A binder for this site on a copper chaperone from Xanthomonadaceae has to meet acidic side chains, exposed backbone and a nonpolar patch of proline, alanine and tryptophan, all close together. Charged and polar groups give up water when they are covered, so an antibody Fv must offer them new partners while also fitting the nonpolar surface between them. Binding effects were judged in silico from modelled complexes, so every structure and outcome here was computed rather than measured.

Target sequence: MRFLIRTGPAAPDVAALERALQAHDPAALVDLQPGGDAVRLSTWLSEGEIALAMKEAGYPALSSRLERLPSECCGGCGG

Starting Fv: VH: EVQLVESGGGLVQPGGSLRLSCAASGFTVSNFLMSWVRQAPGKGLEWVSVIRRNGITYYADSVKGRFTISRHNSKNTLYLQMNSLRAEDTAVYYCARYRSPDEVWGQGTTVTVSS VL: DIVMTQSPSFLSASVGDRVTITCRASQGINKRLAWYQQKPGKAPKLLIYAASRLGSGVPSRFSGSGSGTEFTLTISSLQPEDFATYYCQQLATPSDFTFGQGTKLEIK

A model of the two together, with the target as the first chain:
Amino acid sequence: MRFLIRTGPAAPDVAALERALQAHDPAALVDLQPGGDAVRLSTWLSEGEIALAMKEAGYPALSSRLERLPSECCGGCGG
Amino acid sequence: EVQLVESGGGLVQPGGSLRLSCAASGFTVSNFLMSWVRQAPGKGLEWVSVIRRNGITYYADSVKGRFTISRHNSKNTLYLQMNSLRAEDTAVYYCARYRSPDEVWGQGTTVTVSS
Amino acid sequence: DIVMTQSPSFLSASVGDRVTITCRASQGINKRLAWYQQKPGKAPKLLIYAASRLGSGVPSRFSGSGSGTEFTLTISSLQPEDFATYYCQQLATPSDFTFGQGTKLEIK
Repeated sequence: MRFLIRTGPAAPDVAALERALQAHDPAALVDLQPGGDAVRLSTWLSEGEIALAMKEAGYPALSSRLERLPSECCGGCGG
Repeated sequence: EVQLVESGGGLVQPGGSLRLSCAASGFTVSNFLMSWVRQAPGKGLEWVSVIRRNGITYYADSVKGRFTISRHNSKNTLYLQMNSLRAEDTAVYYCARYRSPDEVWGQGTTVTVSS
Repeated sequence: DIVMTQSPSFLSASVGDRVTITCRASQGINKRLAWYQQKPGKAPKLLIYAASRLGSGVPSRFSGSGSGTEFTLTISSLQPEDFATYYCQQLATPSDFTFGQGTKLEIK
């Protein structure tokens, strides 16, 4: 599943967000969208699981901005 | 200290049942992705089952319908109920907390399925 | 099911050598791959997660690379304690966390 978090001009620490998700999905990926005002998530966690992980990691405000994107290939598609 | 300890292995006849336990300390089992992985004598690692934080479970095809992963939150323990055991289920069974970069594994418990 | 194929299955090398082990996925898995080390009689130990990131306490002589279908584990200067069997594991979906068949590394 793919998600977007619109962060505005104060971009979050991408590595810290990635670590927060990797505590629950060992293969979670986070990167900064071109333009720098959003981060993209690739994970098999549900929205609720992502929100909880982010809240526990100290990013509760970002969890309310979570937006599900249209699927790329589901897990295992890769290509 | 974060630790996992498996127990409940033993000798069992084909068609029998066995319940493995994995007692956790230093963290709460229900907060994490937890897994069972097995290794037959002289063979490689084989993933068996996983339970997600939200309680959703998944199984390898080789054990679907026979094995059930579960957890008991107040006992902080992960379980693997194994029914209809076969000779090919003979292995060391590990429990693991799948958390990057700090994965934790138990030392394993041995299940032998033999007449 | 995603099949993971490691090569070589067996490798013999000397202390100080650079060693490379490869893992191929039957379909693309992005960077959803881990490497494990297992010594005889012991549980597996996480070396690499997300294809290239070091696990906790893992020496810097270990490194991982790759994306999609082809991945490598490299040991830059082999040490005597690196005698072990190495496994890759794909983590693309929680319904299928398959391992490669393993690579046994012997130190001459």

Antibody residues are marked HC (heavy chain) or LC (light chain) and numbered sequentially along each chain, while unmarked residues belong to the target. In the starting model, the Fv gathered around the loop from D25 to A28 and the nearby W44. HC L33, HC Y98 and LC L91 lay against P26, and antibody arginines paired with E18, D25, E49 and E56. Each design was built on the best one so far, called the template, and compared with it.

The first design combined LC G28L with LC P94A and scored level with the template. LC G28, in CDR-L1, had no lasting contact, and leucine only grazed G75 in the target's C-terminal tail. In CDR-L3, alanine lay against W44 as proline had. With so little exchanged at the interface, the starting Fv remained the template.

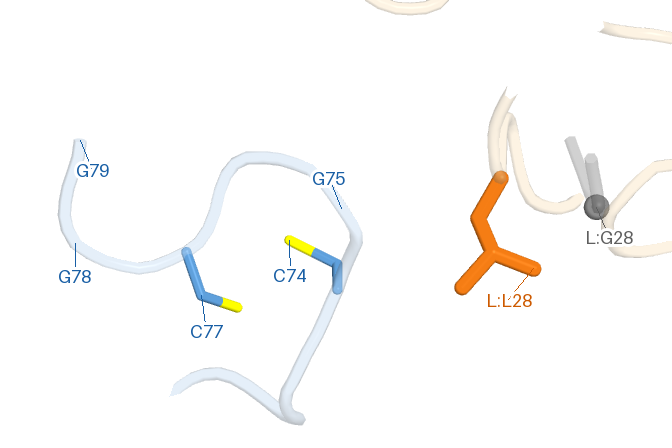
LC G28L is shown near target C74, G75 and C77, with the old side chain in gray, the new one in orange and target residues in blue. Only one of the repeated predictions is pictured each time, with dashes for its possible hydrogen bonds; the text goes by what most predictions agree on, which may be fewer bonds.

LC R32Y and LC R53N came next, and their predicted effect was strongly negative. LC R32, in CDR-L1, had formed a salt bridge with D25, rested on A27 and hydrogen-bonded to the backbone of S42. LC R53, in CDR-L2, had paired with E18. The new complex could not be placed reliably, so its contacts are unknown. Removing positive charge opposite two carboxylates is a plausible cause, but the pair could not show which loss mattered more.

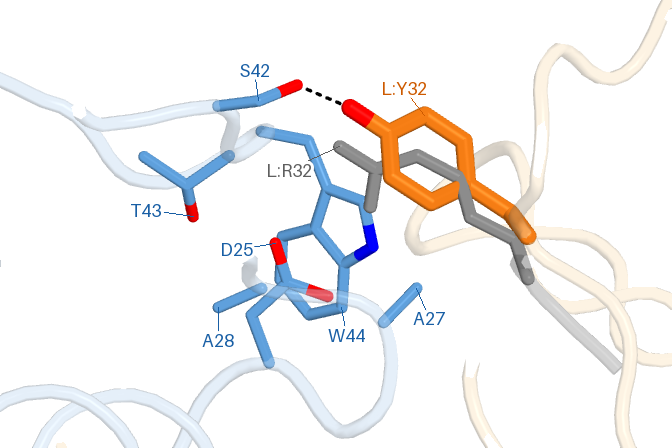
LC R32Y is shown with target D25, A27, S42 and W44.

With LC Y49F and LC L91Y, the modelled interface deteriorated sharply. The framework residue LC Y49 had touched Q22, while LC L91 in CDR-L3 had covered P26 and made a hydrogen bond from its backbone to W44. Again no dependable binding mode emerged. Tyrosine would bring both bulk and a hydroxyl to the nonpolar surface of P26, though either replacement could have been responsible.

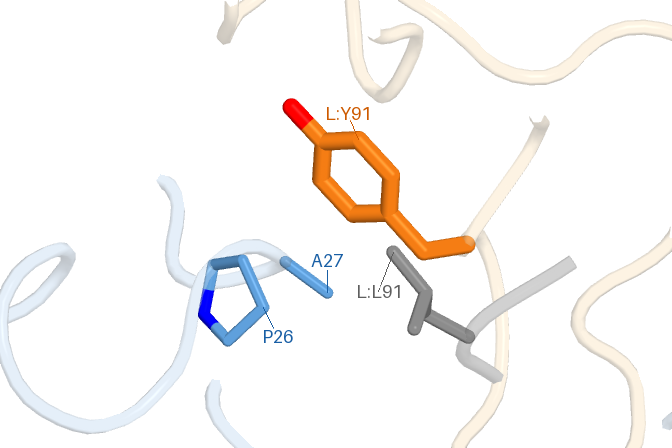
LC L91Y is shown beside target P26 and A27.

Tested alone, LC P94A had no appreciable predicted effect. Alanine again kept the contact with W44, suggesting that a small nonpolar side chain was enough here and that the proline ring was dispensable. The template stayed as it was.

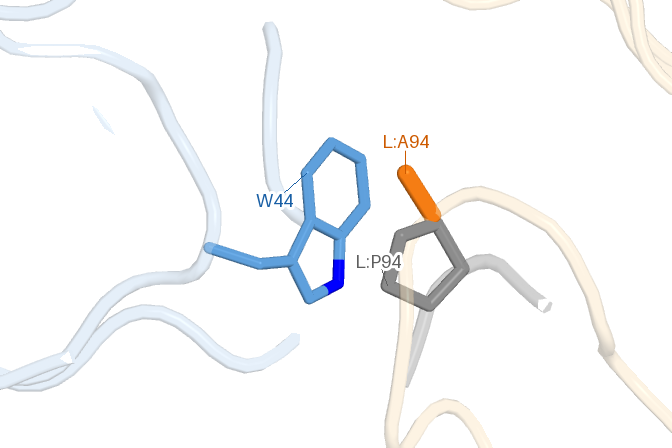
LC P94A is shown against target W44.

HC R52Y, in CDR-H2, was expected to hurt binding. The arginine had done two jobs, lying against W44 and forming a salt bridge with E49, and tyrosine managed only the first. Elsewhere, HC L33 left W44 and gained a backbone hydrogen bond with A23, while LC R53 reached L29. The likeliest reading is that an aromatic ring beside the tryptophan could not make up for the lost charge pair.

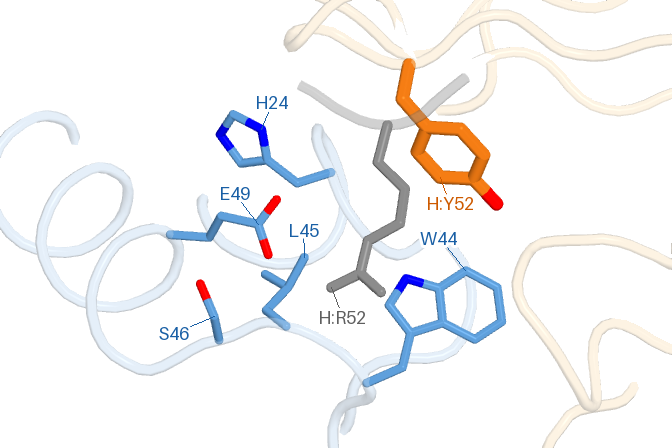
HC R52Y is shown among target H24, W44, L45 and E49.

The design carrying HC S100L, in CDR-H3, scored below the template. Serine had shared a main-chain hydrogen bond with Q22 and used its hydroxyl to reach the backbone of P26. Leucine still touched both residues but made neither bond, and the salt bridge from LC R32 to D25 also disappeared. A purely nonpolar side chain seemed poorly suited to this stretch of exposed backbone.

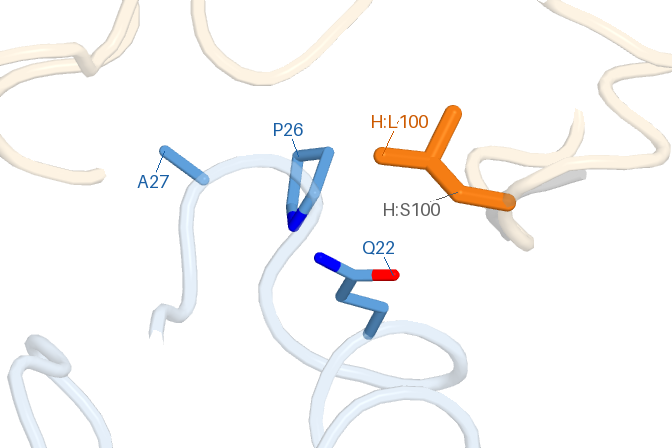
HC S100L is shown next to target Q22, P26 and A27.

Pairing LC G28Y with LC F97Y left the modelled interface about as good as before. The new tyrosine in CDR-L1 lay against C74 in the tail, and the one in CDR-L3 only brushed W44, as phenylalanine had. Meanwhile HC L33 and HC R52 lost their contacts with W44. Gain and loss may have offset each other, and neither replacement was kept.

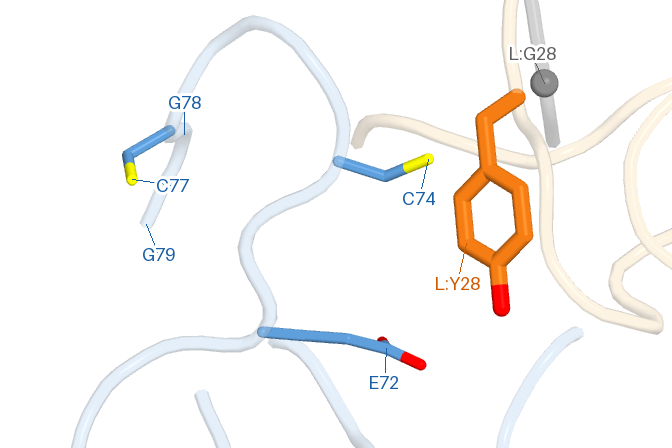
LC G28Y is shown near target E72, C74 and C77.

LC R32F on its own had a large negative predicted effect. As with tyrosine at this position, the model found no trustworthy arrangement for the complex. Phenylalanine can neither pair with D25 nor donate a side-chain hydrogen bond to S42. Since LC R53 was intact this time, replacing LC R32 was evidently enough to unsettle the predicted interface.

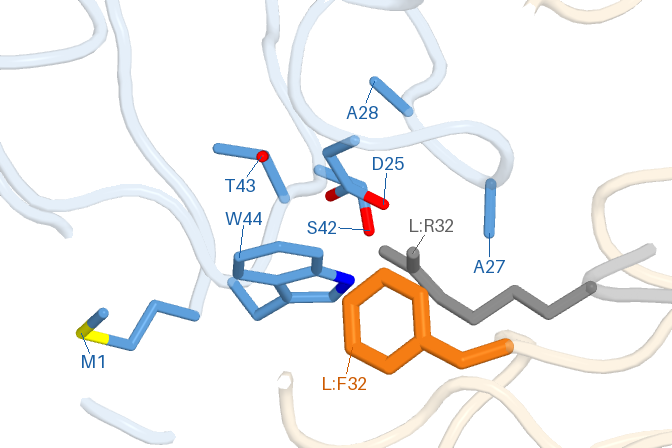
LC R32F is shown with target D25, A27, S42 and W44.

When HC S100H was joined by HC P101L, the modelled interface improved. Histidine lay across P26 and A27, with its backbone hydrogen-bonded to Q22 and to the main chain of P26. HC P101 had made no persistent contact, whereas leucine settled against E18, R19 and Q22 on the target helix and bonded to Q22 through its backbone. Unlike proline, leucine has a backbone NH to donate, and it can rest on the aliphatic stems of long polar side chains.

The neighbours shifted too. HC R99 moved from A23 to R19 and hydrogen-bonded to its backbone, HC L33 gained a main-chain bond with A23, and LC Y49 eased away from Q22. CDR-H3 appeared to have reseated along the helix, so the credit belonged to the pair, and both replacements entered the template.

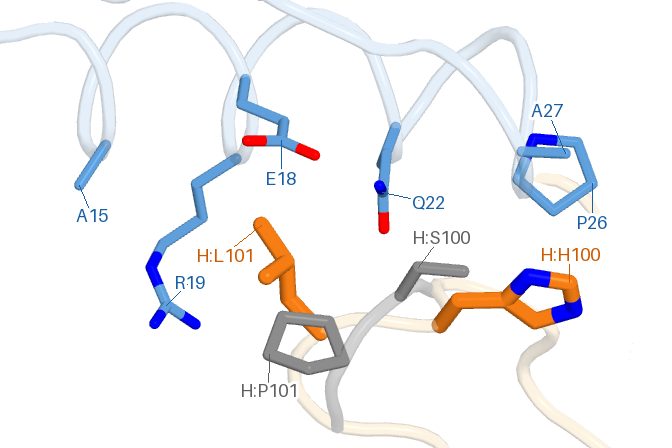
HC S100H and HC P101L are shown with target E18, R19, Q22, P26 and A27, with the old binder laid onto the new pose.

On this template, the predicted effect of LC Y49F with LC A92Y was neutral. LC Y49 now only skimmed E18 and Q22, and phenylalanine skimmed Q22. LC position 92 stayed at the fringe of W44 with either side chain. Neither was retained, but the tolerance of LC Y49F cast suspicion on LC L91Y in the earlier pairing, with the caveat that the template had since changed.

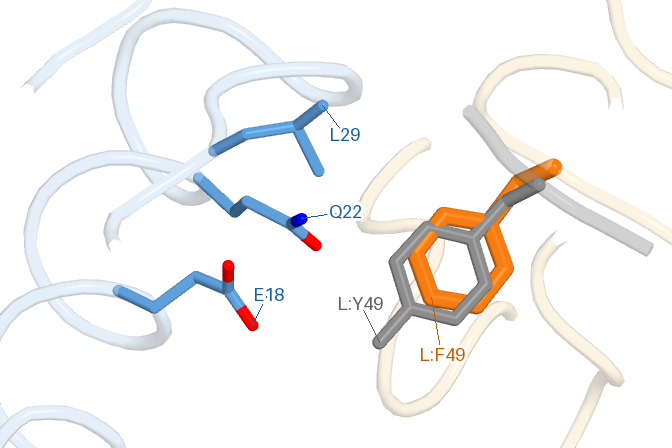
LC Y49F is shown near target E18, Q22 and L29.

HC R53H together with HC L101N scored lower than the template. In CDR-H2, histidine preserved the arginine's hydrogen bond to H24 and added one to E49, but gave up the salt bridge with E56. Asparagine lost the leucine's hold on the helix altogether. The backbone bonds from HC H100 to Q22 and from LC L91 to W44 also went, although HC N31 gained one to H24. Lost charge pairing and lost nonpolar contact could both have contributed.

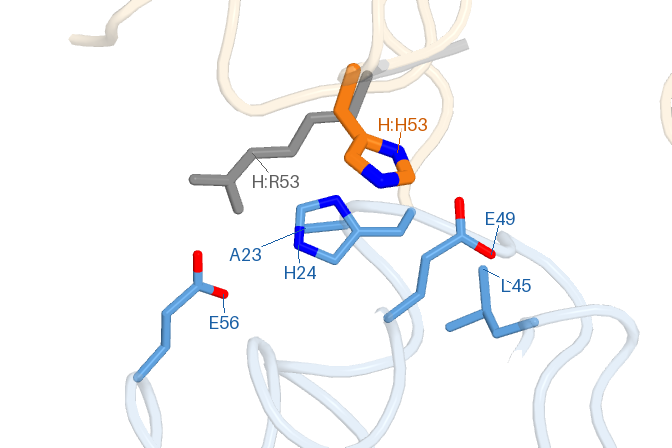
HC R53H is shown among target H24, E49 and E56.

The charge reversal LC R32E was expected to hurt considerably. Glutamate still touched A27, but it lost the arginine's contact with W44 and put a negative charge beside D25, turning attraction into repulsion. An unfavourable approach of HC R99 to R19 disappeared without rescuing the design. Together with the aromatic replacements, this argued that the position needed a positive partner for D25.

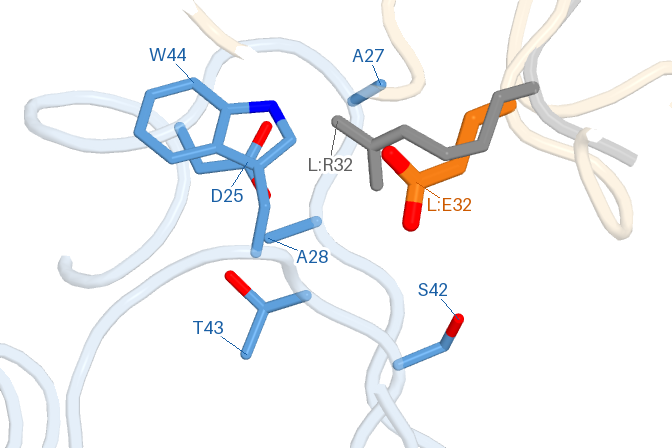
LC R32E is shown with target D25, A27, S42 and W44.

HC Y98L and LC L91F were then made together, with a positive predicted effect. The smaller leucine in CDR-H3 maintained contact with P26. Phenylalanine kept both the P26 contact and the backbone bond to W44 while extending onto A27, and the like-charge approach of HC R99 to R19 was relieved. Shrinking one side chain while enlarging the other may have improved the fit around the proline, though neither was tested alone. The earlier trouble with LC L91Y might therefore have come from its hydroxyl, or from crowding while HC Y98 was still present. Both replacements were carried forward.

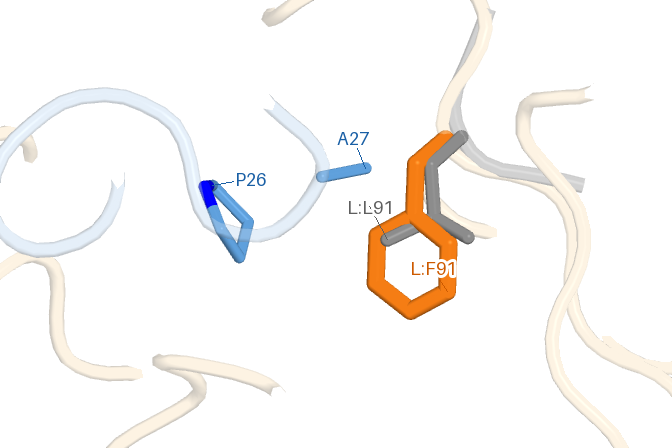
LC L91F is shown beside target P26 and A27.

The combination of HC R52M and HC R53K scored far below the new template. Methionine stayed against W44 but, like tyrosine before it, offered no charge to E49. Lysine kept the salt bridge with E56 and touched A23 and H24, yet lost the hydrogen bond to H24. LC F91 also lost its backbone bond to W44. The result again pointed to the value of pairing with E49, although the lysine may have shared the blame.

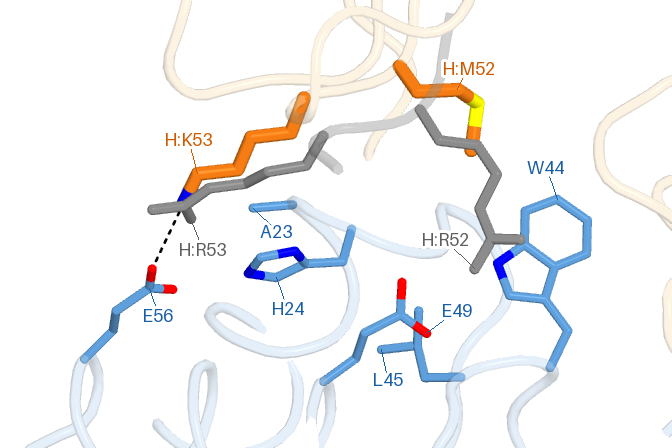
HC R52M and HC R53K are shown among target H24, W44, E49 and E56.

HC E103M, in CDR-H3, was expected to help, and it was kept. Neither glutamate nor methionine made a sustained contact with the target, and the only change seen was the loss of a side-chain hydrogen bond from HC H100 to the P26 backbone. The contacts therefore did not explain the gain. Removing a negative charge near a largely acidic site, or altering the support of the loop, were only possibilities.

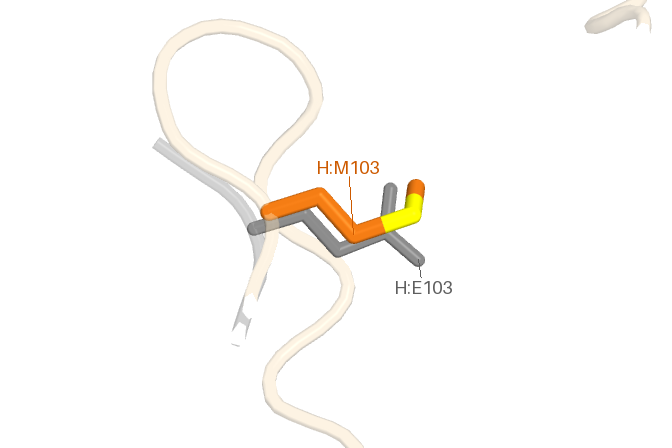
HC E103M is shown, with no target residue close enough to be drawn.

This last design was the best overall, scoring far above the starting Fv with a confidently modelled interface. It carried HC Y98L, HC S100H, HC P101L, HC E103M and LC L91F.

Final Fv: VH: EVQLVESGGGLVQPGGSLRLSCAASGFTVSNFLMSWVRQAPGKGLEWVSVIRRNGITYYADSVKGRFTISRHNSKNTLYLQMNSLRAEDTAVYYCARLRHLDMVWGQGTTVTVSS VL: DIVMTQSPSFLSASVGDRVTITCRASQGINKRLAWYQQKPGKAPKLLIYAASRLGSGVPSRFSGSGSGTEFTLTISSLQPEDFATYYCQQFATPSDFTFGQGTKLEIK

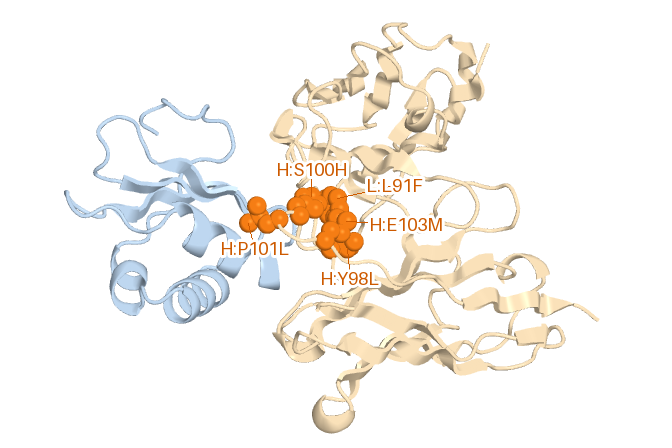
The whole final complex is shown with the target in pale blue, the binder in pale orange and the side chains that differ from the start as orange spheres.

Taken together, the predictions favoured a nonpolar centre ringed by positive charge. The evidence was clearest for arginine at LC 32, facing D25, and at HC 52, reaching past W44 to E49. Arginines at HC 53 and LC 53 served E56 and E18, though they were replaced only alongside other residues. In the centre, the preferred arrangement had HC L98 and LC F91 on P26, with HC L33 spanning P26 and W44. CDR-H3 did best with histidine at HC 100 and leucine at HC 101, combining backbone hydrogen bonds with cover of the helix, and methionine was preferred to glutamate at HC 103 for reasons that stayed unclear.

The models argued against neutral or acidic replacements for the arginines facing D25 and E49, against leucine at HC 100 and, less certainly, against tyrosine at LC 91 and asparagine at HC 101. Replacements at the rim, including those reaching toward the target's tail, brought no predicted benefit.